Scientist: The target is the Novel STAND NTPase 1 domain-containing protein from Crocosphaera watsonii.

Target sequence: MEFAHEILLSSWDELRRWLEEEKEAIILKNYLADETRRWQRLKEAQGESQARNELLKGSRLEQIVGLREANAFKKLGGLSPNENEFVNSSVAWRDQ

Starting minibinder: LEAAVRAALKVAKDAVHEFMKKFFKAKEARREEEEEEGGDDDDDDDEEDDERLIRAYELAVEYILVFIVFIVAAASA

Structure prediction before any mutation:
């Protein structure tokens, strides 16, 4: 009984920790989807120089780049072509 | 028992991923429908969608965890 109780508690804790880590990727994927659409609409309405102000930057950009390289978004359906373009454009602007 | 617990953990993790894939697919489809209608995005429920995403994720996680714990407890009794 005590052995089974320990297995259940450790498994619950493992699942809870896994879900907390996955929550970061989920939140960032959702944020990326919304910001990509906003950036695309701004680019179409006001041109690339104005849209440049809405590119990803700072720690948010670095978190998203790291997660993409780790394939963390793959299990969530992956990034759309527009989302990849947005991230790539943000990285290119960062690196200039 | 350990093998059964590990299998239940895998099922739970896969269910969360499948749920989230469907969520993001539906979000993209909704965005495409709004563009075809020529709708204004300033009146959309985008902020409410973000809150609904987090709430739906948390509820799905809780239900899956409770279900798996119940199954494992029943199997180990």
């Amino acid at each position: 009984m005590e052995f089974a109780h320990e297995i259940l508690l450790s498994s619950w804790d493992e699942l809870r920790r896994w879900l907390e880590e996955e929550k970061e990727a989920i939140i960032l994927k959702n944020y990326l989807a919304d910001e990509t659409r906003r950036w695309q609409r701004l680019k179409e309405a006001q041109g690339e120089s104005q849209a440049r102000n809405e590119l990803l930057k700072g720690s948010r950009l670095e978190q998203i780049v790291g997660l993409r390289e780790a394939n963390a978004f793959k299990k969530l359906g992956g990034l759309s072509p527009n989302e990849n373009e947005f991230v790539n454009s943000s990285v290119a602007w960062r690196d200039q | 028992l350990e093998a059964a617990v590990r299998a239940a953990l895998k099922v739970a993790k896969d269910a969360v991923h499948e749920f989230m894939k469907k969520f993001f697919k539906a979000k993209e489809a909704r965005r495409e429908e709004e563009e075809e209608e020529g709708g204004d995005d300033d009146d959309d429920d985008d902020e409410e969608d973000d809150e609904r995403l987090i709430r739906a994720y948390e509820l799905a996680v809780e239900y899956i965890l409770v279900f798996i714990v119940f199954i494992v407890a029943a199997a180990s009794a």

Colleague: All the structures and binding effects here are computed by a model, and none is measured at the bench.

Scientist: What does the binder mutant L9S+D41E do?

Colleague: It comes out about level with the starting design in the prediction, so that design remains the parent. In the binder's first helix, L9 rests against target S11 and L15, while the small, polar serine has no lasting contact. In the binder's loop, D41 forms a salt bridge with target R41, whereas the longer glutamate only grazes target R37 and R41. These losses carry no evident cost.

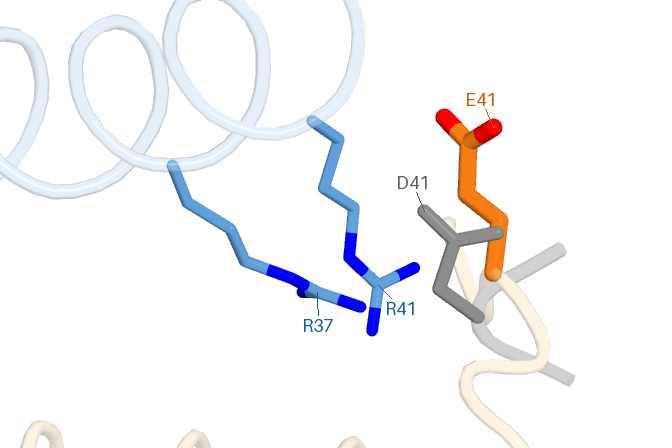
D41E beside target R37 and R41, with the old side chain in gray, the new one in orange and target residues in blue. Here and below, any dashes link polar atoms that lie close in one sampled model; only those that persist from model to model count as bonds in the text.

Scientist: And K21A+F24L, both in the first helix?

Colleague: That mutant is predicted to bind more weakly. The parent's K21 lies along target loop residues K75, L76 and G77, and its F24 meets target K29, N30 and L76. Both swaps shrink a side chain and might loosen that packing, but the model cannot place the mutant reliably.

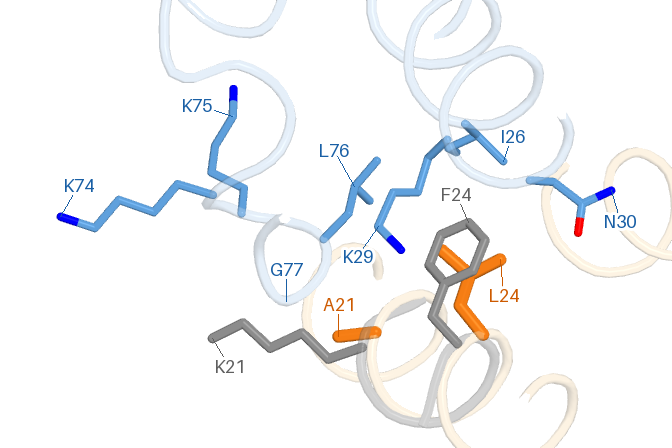
K21A+F24L, shown with target K29, N30, K75, L76 and G77.

Scientist: What about H17S, in the same helix?

Colleague: It underperforms in silico. Binder H17 sits against target W18 and K75 and hydrogen-bonds to target E22. Serine probably lacks the reach and flat surface to do both jobs, though the mutant's pose is too uncertain to confirm this.

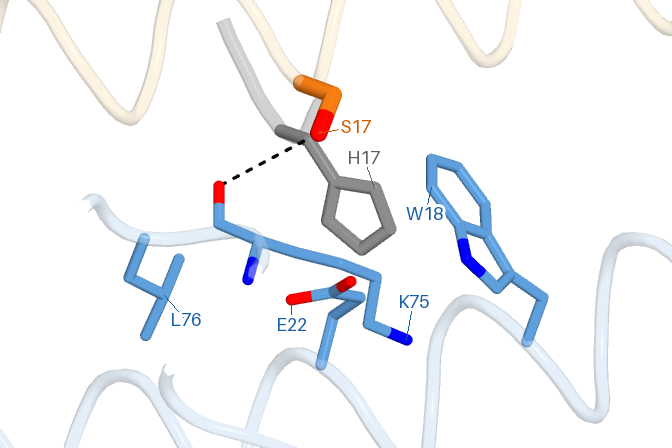
H17S with target W18, E22, K75 and L76.

Scientist: How does L9M+V16I+F24P fare?

Colleague: It falls far behind in the prediction. In the parent, these first-helix positions cover target S11 and L15, then W18, then K29, N30 and L76. No dependable pose emerges for the mutant. Proline is a suspect because it interrupts a helix's backbone hydrogen bonding, but the swaps cannot be judged separately.

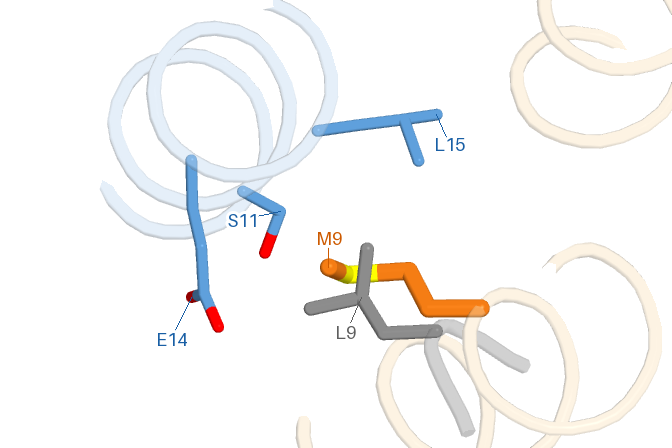
L9M near target S11, E14 and L15.

Scientist: And K13I+F24W?

Colleague: The pair is computed to be strongly unfavorable. Binder K13, in the first helix, forms a salt bridge with target E14 and leans on target W18. Isoleucine cannot supply that charge, and tryptophan may fit poorly where binder F24 meets target K29, N30 and L76. Both ideas are guesses, since the mutant's placement is unresolved.

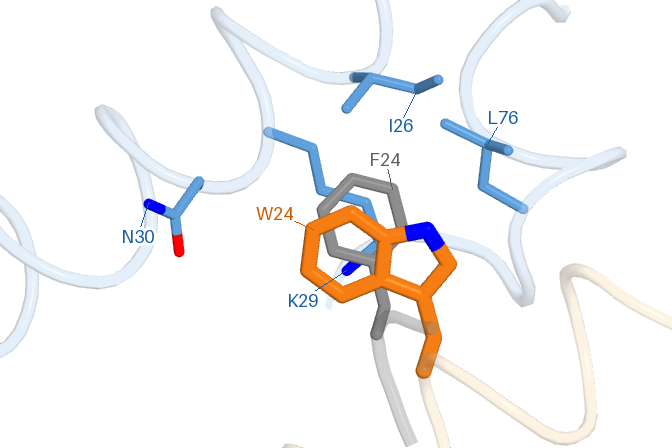
F24W among target I26, K29, N30 and L76.

Scientist: What happens with F24L+R31K?

Colleague: It comes out behind the parent in the prediction. Of the phenylalanine's partners, leucine keeps only target N30, and binder M20 also loses target L76. Farther along the first helix, lysine still touches target R37 but lacks the arginine's backbone hydrogen bond with it and the salt bridge to target D34. A new bridge from binder E35 to target R41 apparently does not compensate.

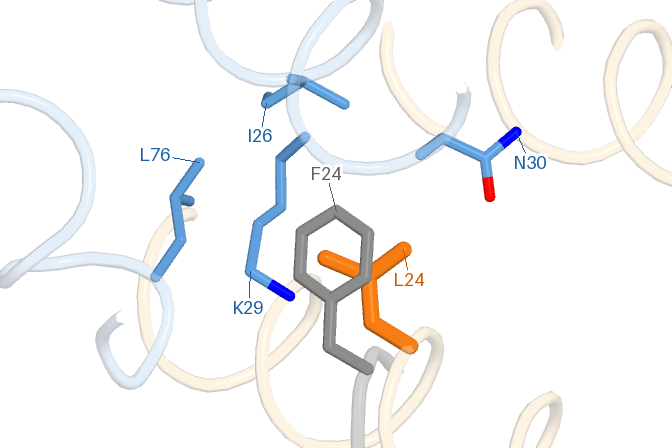
F24L with target I26, K29, N30 and L76.

Scientist: What does F24L do alone?

Colleague: Weaker binding is predicted, so this swap is enough to set this parent back. The aromatic ring may span target K29, N30 and L76 better than leucine can here, although the model offers no trustworthy pose for comparison.

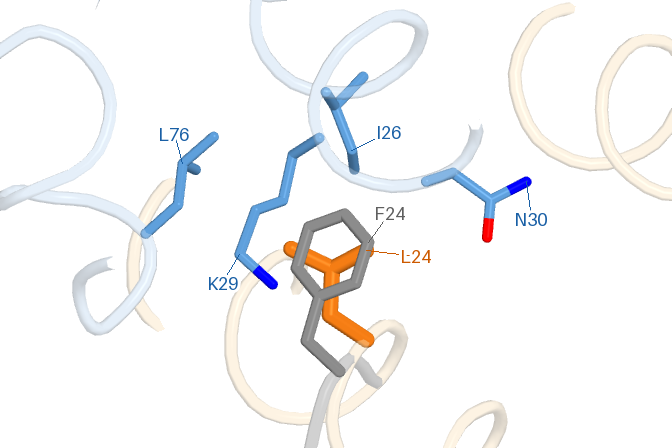
The F24L site and target I26, K29, N30 and L76.

Scientist: What about E58R+L65E, in the second helix?

Colleague: The prediction is essentially unchanged, and the parent stays. Binder position 58 has no stable target contact with either charge. Binder L65 lies against target W12 and L15, and glutamate retains only W12. The bridge from binder D41 to target R41 also goes, so the contacts do not explain the tie.

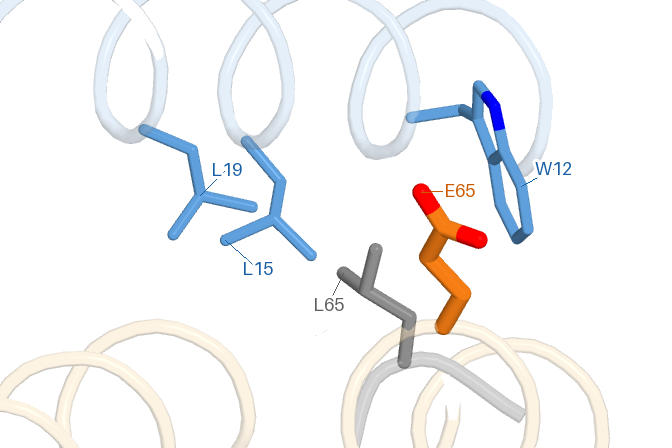
L65E beside target W12, L15 and L19.

Scientist: And D50F, also in the second helix?

Colleague: It outperforms the parent in silico and takes its place. The aspartate hydrogen-bonds to target N30 but sits near another negative charge, target D34. Phenylalanine instead settles against target I26, I27 and N30. The gain plausibly comes from relieving repulsion and covering hydrophobic side chains on the target helix.

Nearby contacts shift too. Binder I54 picks up target K23 and I26, and binder E58 reaches target L19. Meanwhile, binder L53 leaves target I26 and N30, and binder Y57 loses its hydrogen bond to the backbone of target L19.

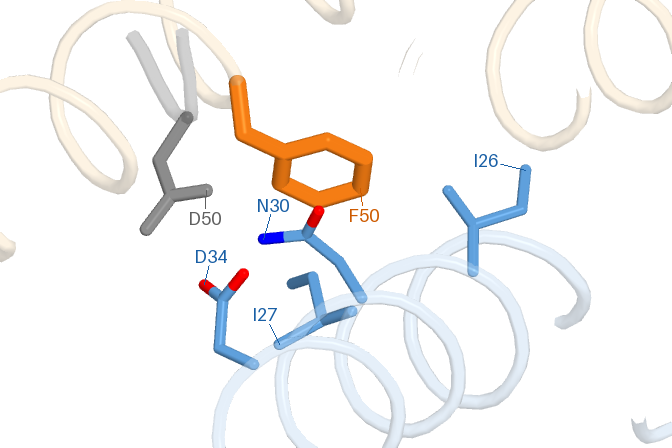
D50F with target I26, I27, N30 and D34.

Scientist: With D50F in place, what does H17S+K21A+D46R do?

Colleague: That combination is predicted to bind more weakly. Serine at binder position 17 keeps target K75 but loses W18, and alanine at 21 keeps target L76 but loses K75. In the second helix, D46 has no regular partner, while arginine brings a positive charge near target R37. Thinner packing and repulsion could both contribute.

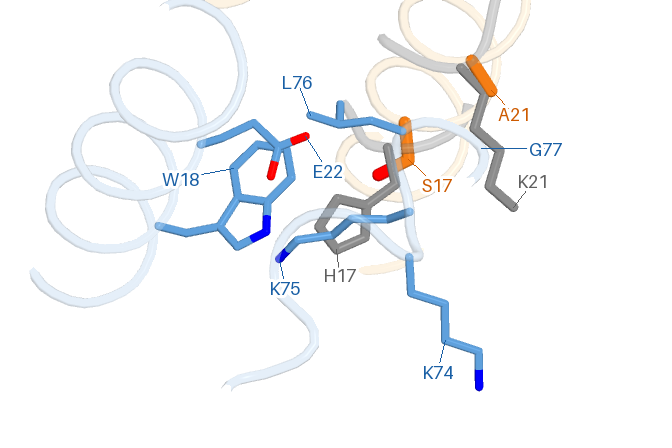
H17S+K21A near target W18, E22, K75 and L76.

Scientist: How does F24L behave on this parent?

Colleague: It again underperforms in silico. Phenylalanine here touches target I26, K29, N30 and L76, while leucine reaches only I26 and K29. Binder K27 also loses its hydrogen bond to target N30 and its salt bridge to target D34, suggesting that the cost spreads beyond the swapped residue, despite new contacts such as a bridge from binder E28 to target R37.

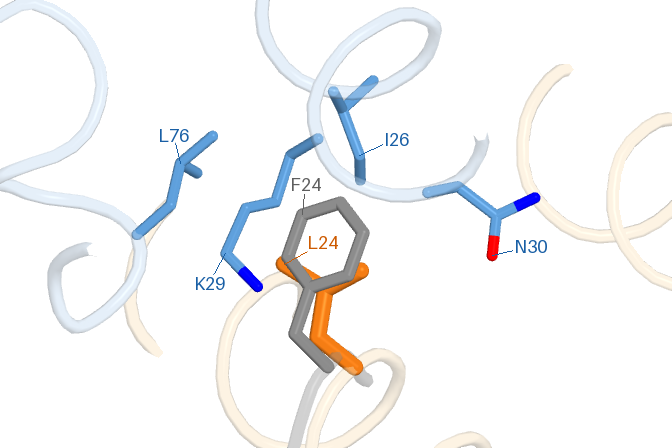
F24L alongside target I26, K29, N30 and L76.

Scientist: And H17S+I54L?

Colleague: It is computed to be roughly neutral, so neither swap is kept. Serine only brushes target W18 and K75, which the histidine rests against. In the second helix, leucine at 54 meets target I27 in place of K23 and I26. Binder Y57 regains its hydrogen bond to the target L19 backbone and its contact with target L19 and I26, which may offset the losses.

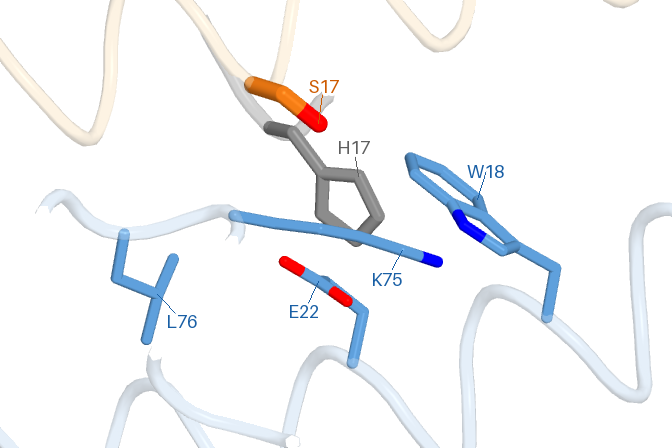
H17S beside target W18, E22, K75 and L76.

Scientist: What about H17S without I54L?

Colleague: Alone, it comes out behind in the prediction. Serine again scarcely reaches target W18 and K75, and binder E62 loses a salt bridge to target R16. That supports a packing role for the histidine ring and suggests that I54L makes up for its absence in the paired mutant.

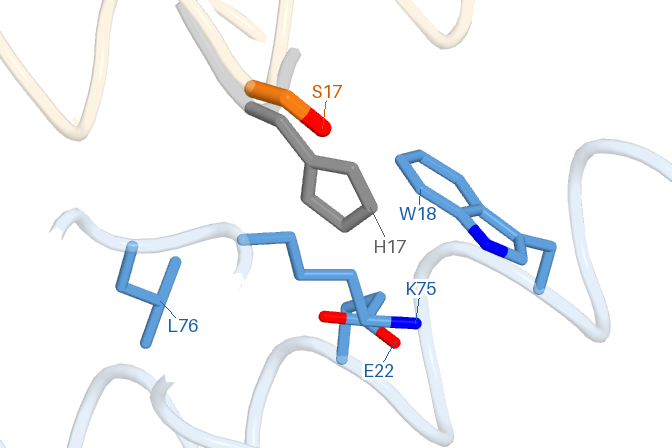
The H17S site with target W18, E22, K75 and L76.

Scientist: How does L9I+V16I+D40E do?

Colleague: It is predicted to bind more tightly, and all three swaps join the parent. Binder L9 touches only target S11 in the D50F background, whereas isoleucine also reaches the hydrophobic target L15. Isoleucine at 16 keeps valine's contact with target W18. In the loop, D40 grazes target R41 and glutamate has no steady partner.

Binder Y57 also recovers its hydrogen bond to the target L19 backbone and lies against target L19 and K23, while binder K13 loses its bridge to target E14. Better hydrophobic fit is a reasonable reading, but no single swap can take the credit.

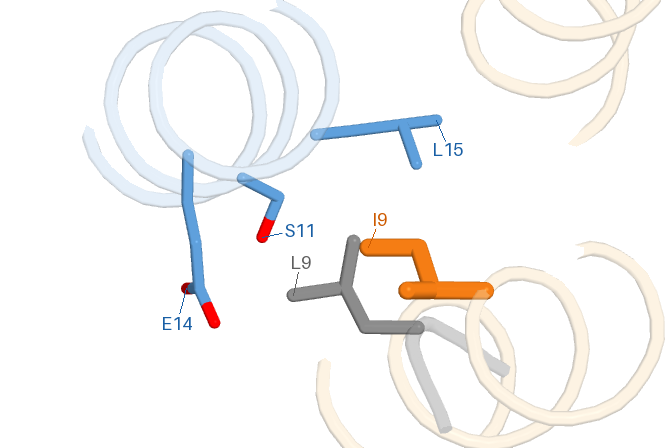
L9I with target S11, E14 and L15.

Scientist: What does R31K do from there?

Colleague: It is computed to be unfavorable. Arginine and lysine are both positive, and both lie against target R37. The only lost contact is a distant one, between binder L65 and target L15, so the local contacts leave this result unexplained.

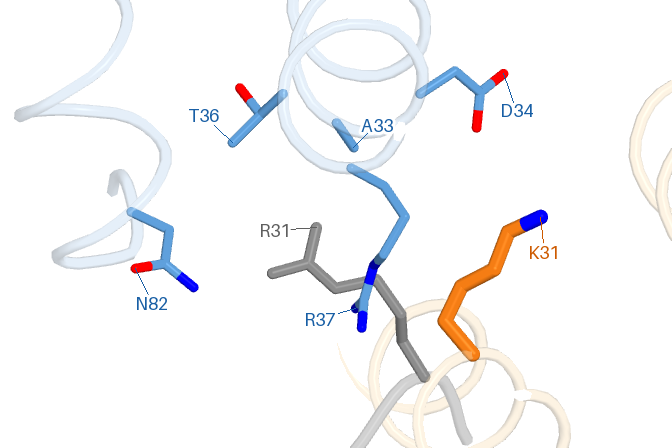
R31K near target A33, D34 and R37.

Scientist: And E58L, in the second helix?

Colleague: It underperforms by a wide margin in silico. In this parent, binder E58 forms a salt bridge with target K23. Leucine still touches that lysine but cannot pair with its charge. Binder F50 also loses target I27, and binder Y57 its hydrogen bond to target L19, while new packing on target W12 and I26 fails to compensate. The bridge may matter only in this arrangement, since E58R+L65E is tolerated in the starting design, where E58 has no partner.

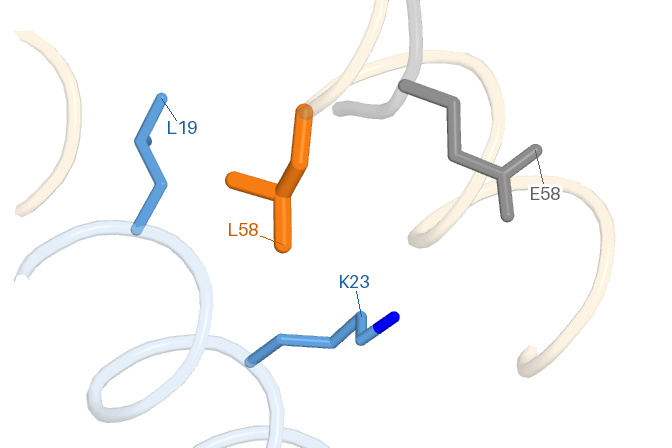
E58L beside target L19 and K23.

Scientist: What about K21A+R31K?

Colleague: The model predicts weaker binding. Binder K21 lies along target K75 and L76, while the short alanine merely skims that loop. Lysine at 31 keeps contact with target R37 and adds a backbone hydrogen bond, but brings like charges close. Since R31K alone is already unfavorable, the share due to K21A is unclear.

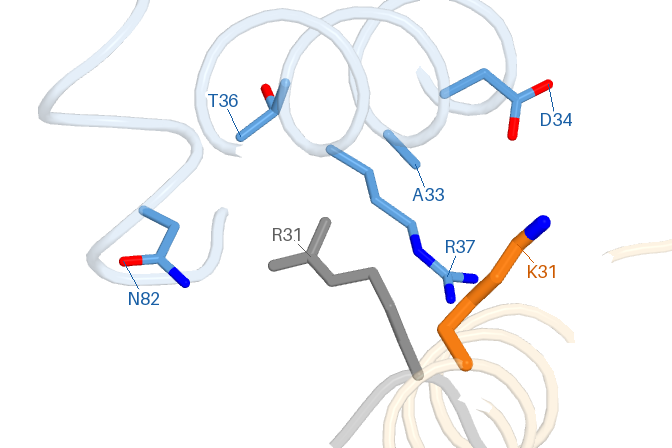
R31K with target A33, D34, T36 and R37.

Scientist: And F24L+D46R?

Colleague: This mutant comes out ahead in the prediction, and both swaps are kept. The parent's D46 bridges to target R37 but sits near the negative target D34. Arginine instead lies against target D34 and forms a salt bridge with target E35, though it approaches the positive target R38. Leucine at 24 holds target K29 and N30 and gives up L76.

A better charge match at 46 is a tempting explanation, since F24L alone is unfavorable on earlier parents. However, neither swap is isolated on this parent, and D46R also appears in an earlier losing mutant, where it sits near target R37 without the E35 bridge.

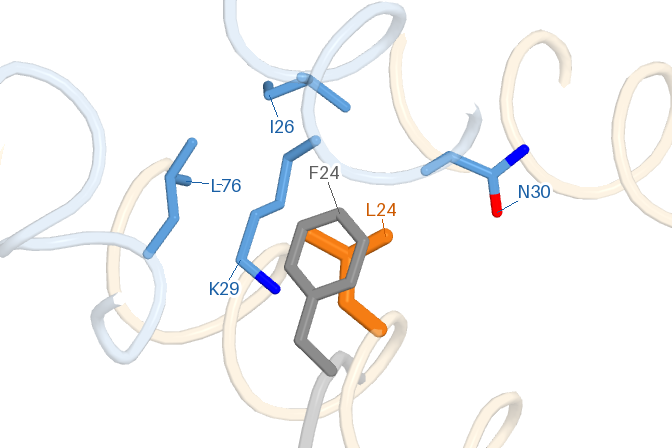
F24L shown with target I26, K29, N30 and L76.

Scientist: Which design is best overall?

Colleague: The one carrying L9I+V16I+F24L+D40E+D46R+D50F. It far outperforms the starting design in silico, and its interface is modelled with confidence.

Final sequence: LEAAVRAAIKVAKDAIHEFMKKFLKAKEARREEEEEEGGEDDDDDREEDFERLIRAYELAVEYILVFIVFIVAAASA

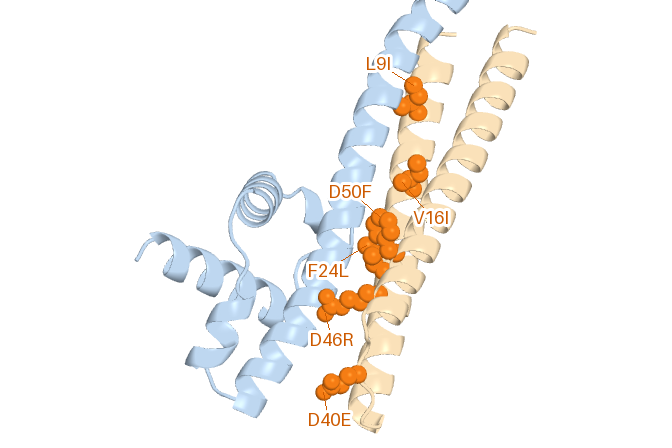
The whole final complex, with the target in pale blue, the binder in pale orange and side chains that differ from the start as orange spheres.

Scientist: So what does this target want from a binder?

Colleague: The predictions favor hydrophobic side chains along the target's helices. From the binder's first helix, I9 meets target S11, I16 meets W18, M20 meets I26, and L24 meets K29 and N30. From its second, F50 and I54 cover target I27, while V61, L65 and V72 meet target L19, W12 and L8, respectively. Phenylalanine in place of aspartate at 50 is the one gain traceable to a single swap.

The favored design also keeps rings that both pack and hydrogen-bond: binder H17 at target W18 and E22, and binder Y57 at target K23, I26 and the L19 backbone. Among the binder's charged positions, the predictions support keeping arginine at 31, glutamate at 58 and, less certainly, lysine at 21 against the target loop. Arginine at 46 appears suitable when it reaches target E35, and acidic loop residues at 40 and 41 complement target R41.

They argue against H17S, R31K or F24L alone, and strongly against E58L and the combinations containing proline or tryptophan at 24. Because target D34 and E35 lie close to target R37 and R38, a binder charge there can meet both attraction and repulsion, so each such swap needs judging in the parent that will carry it.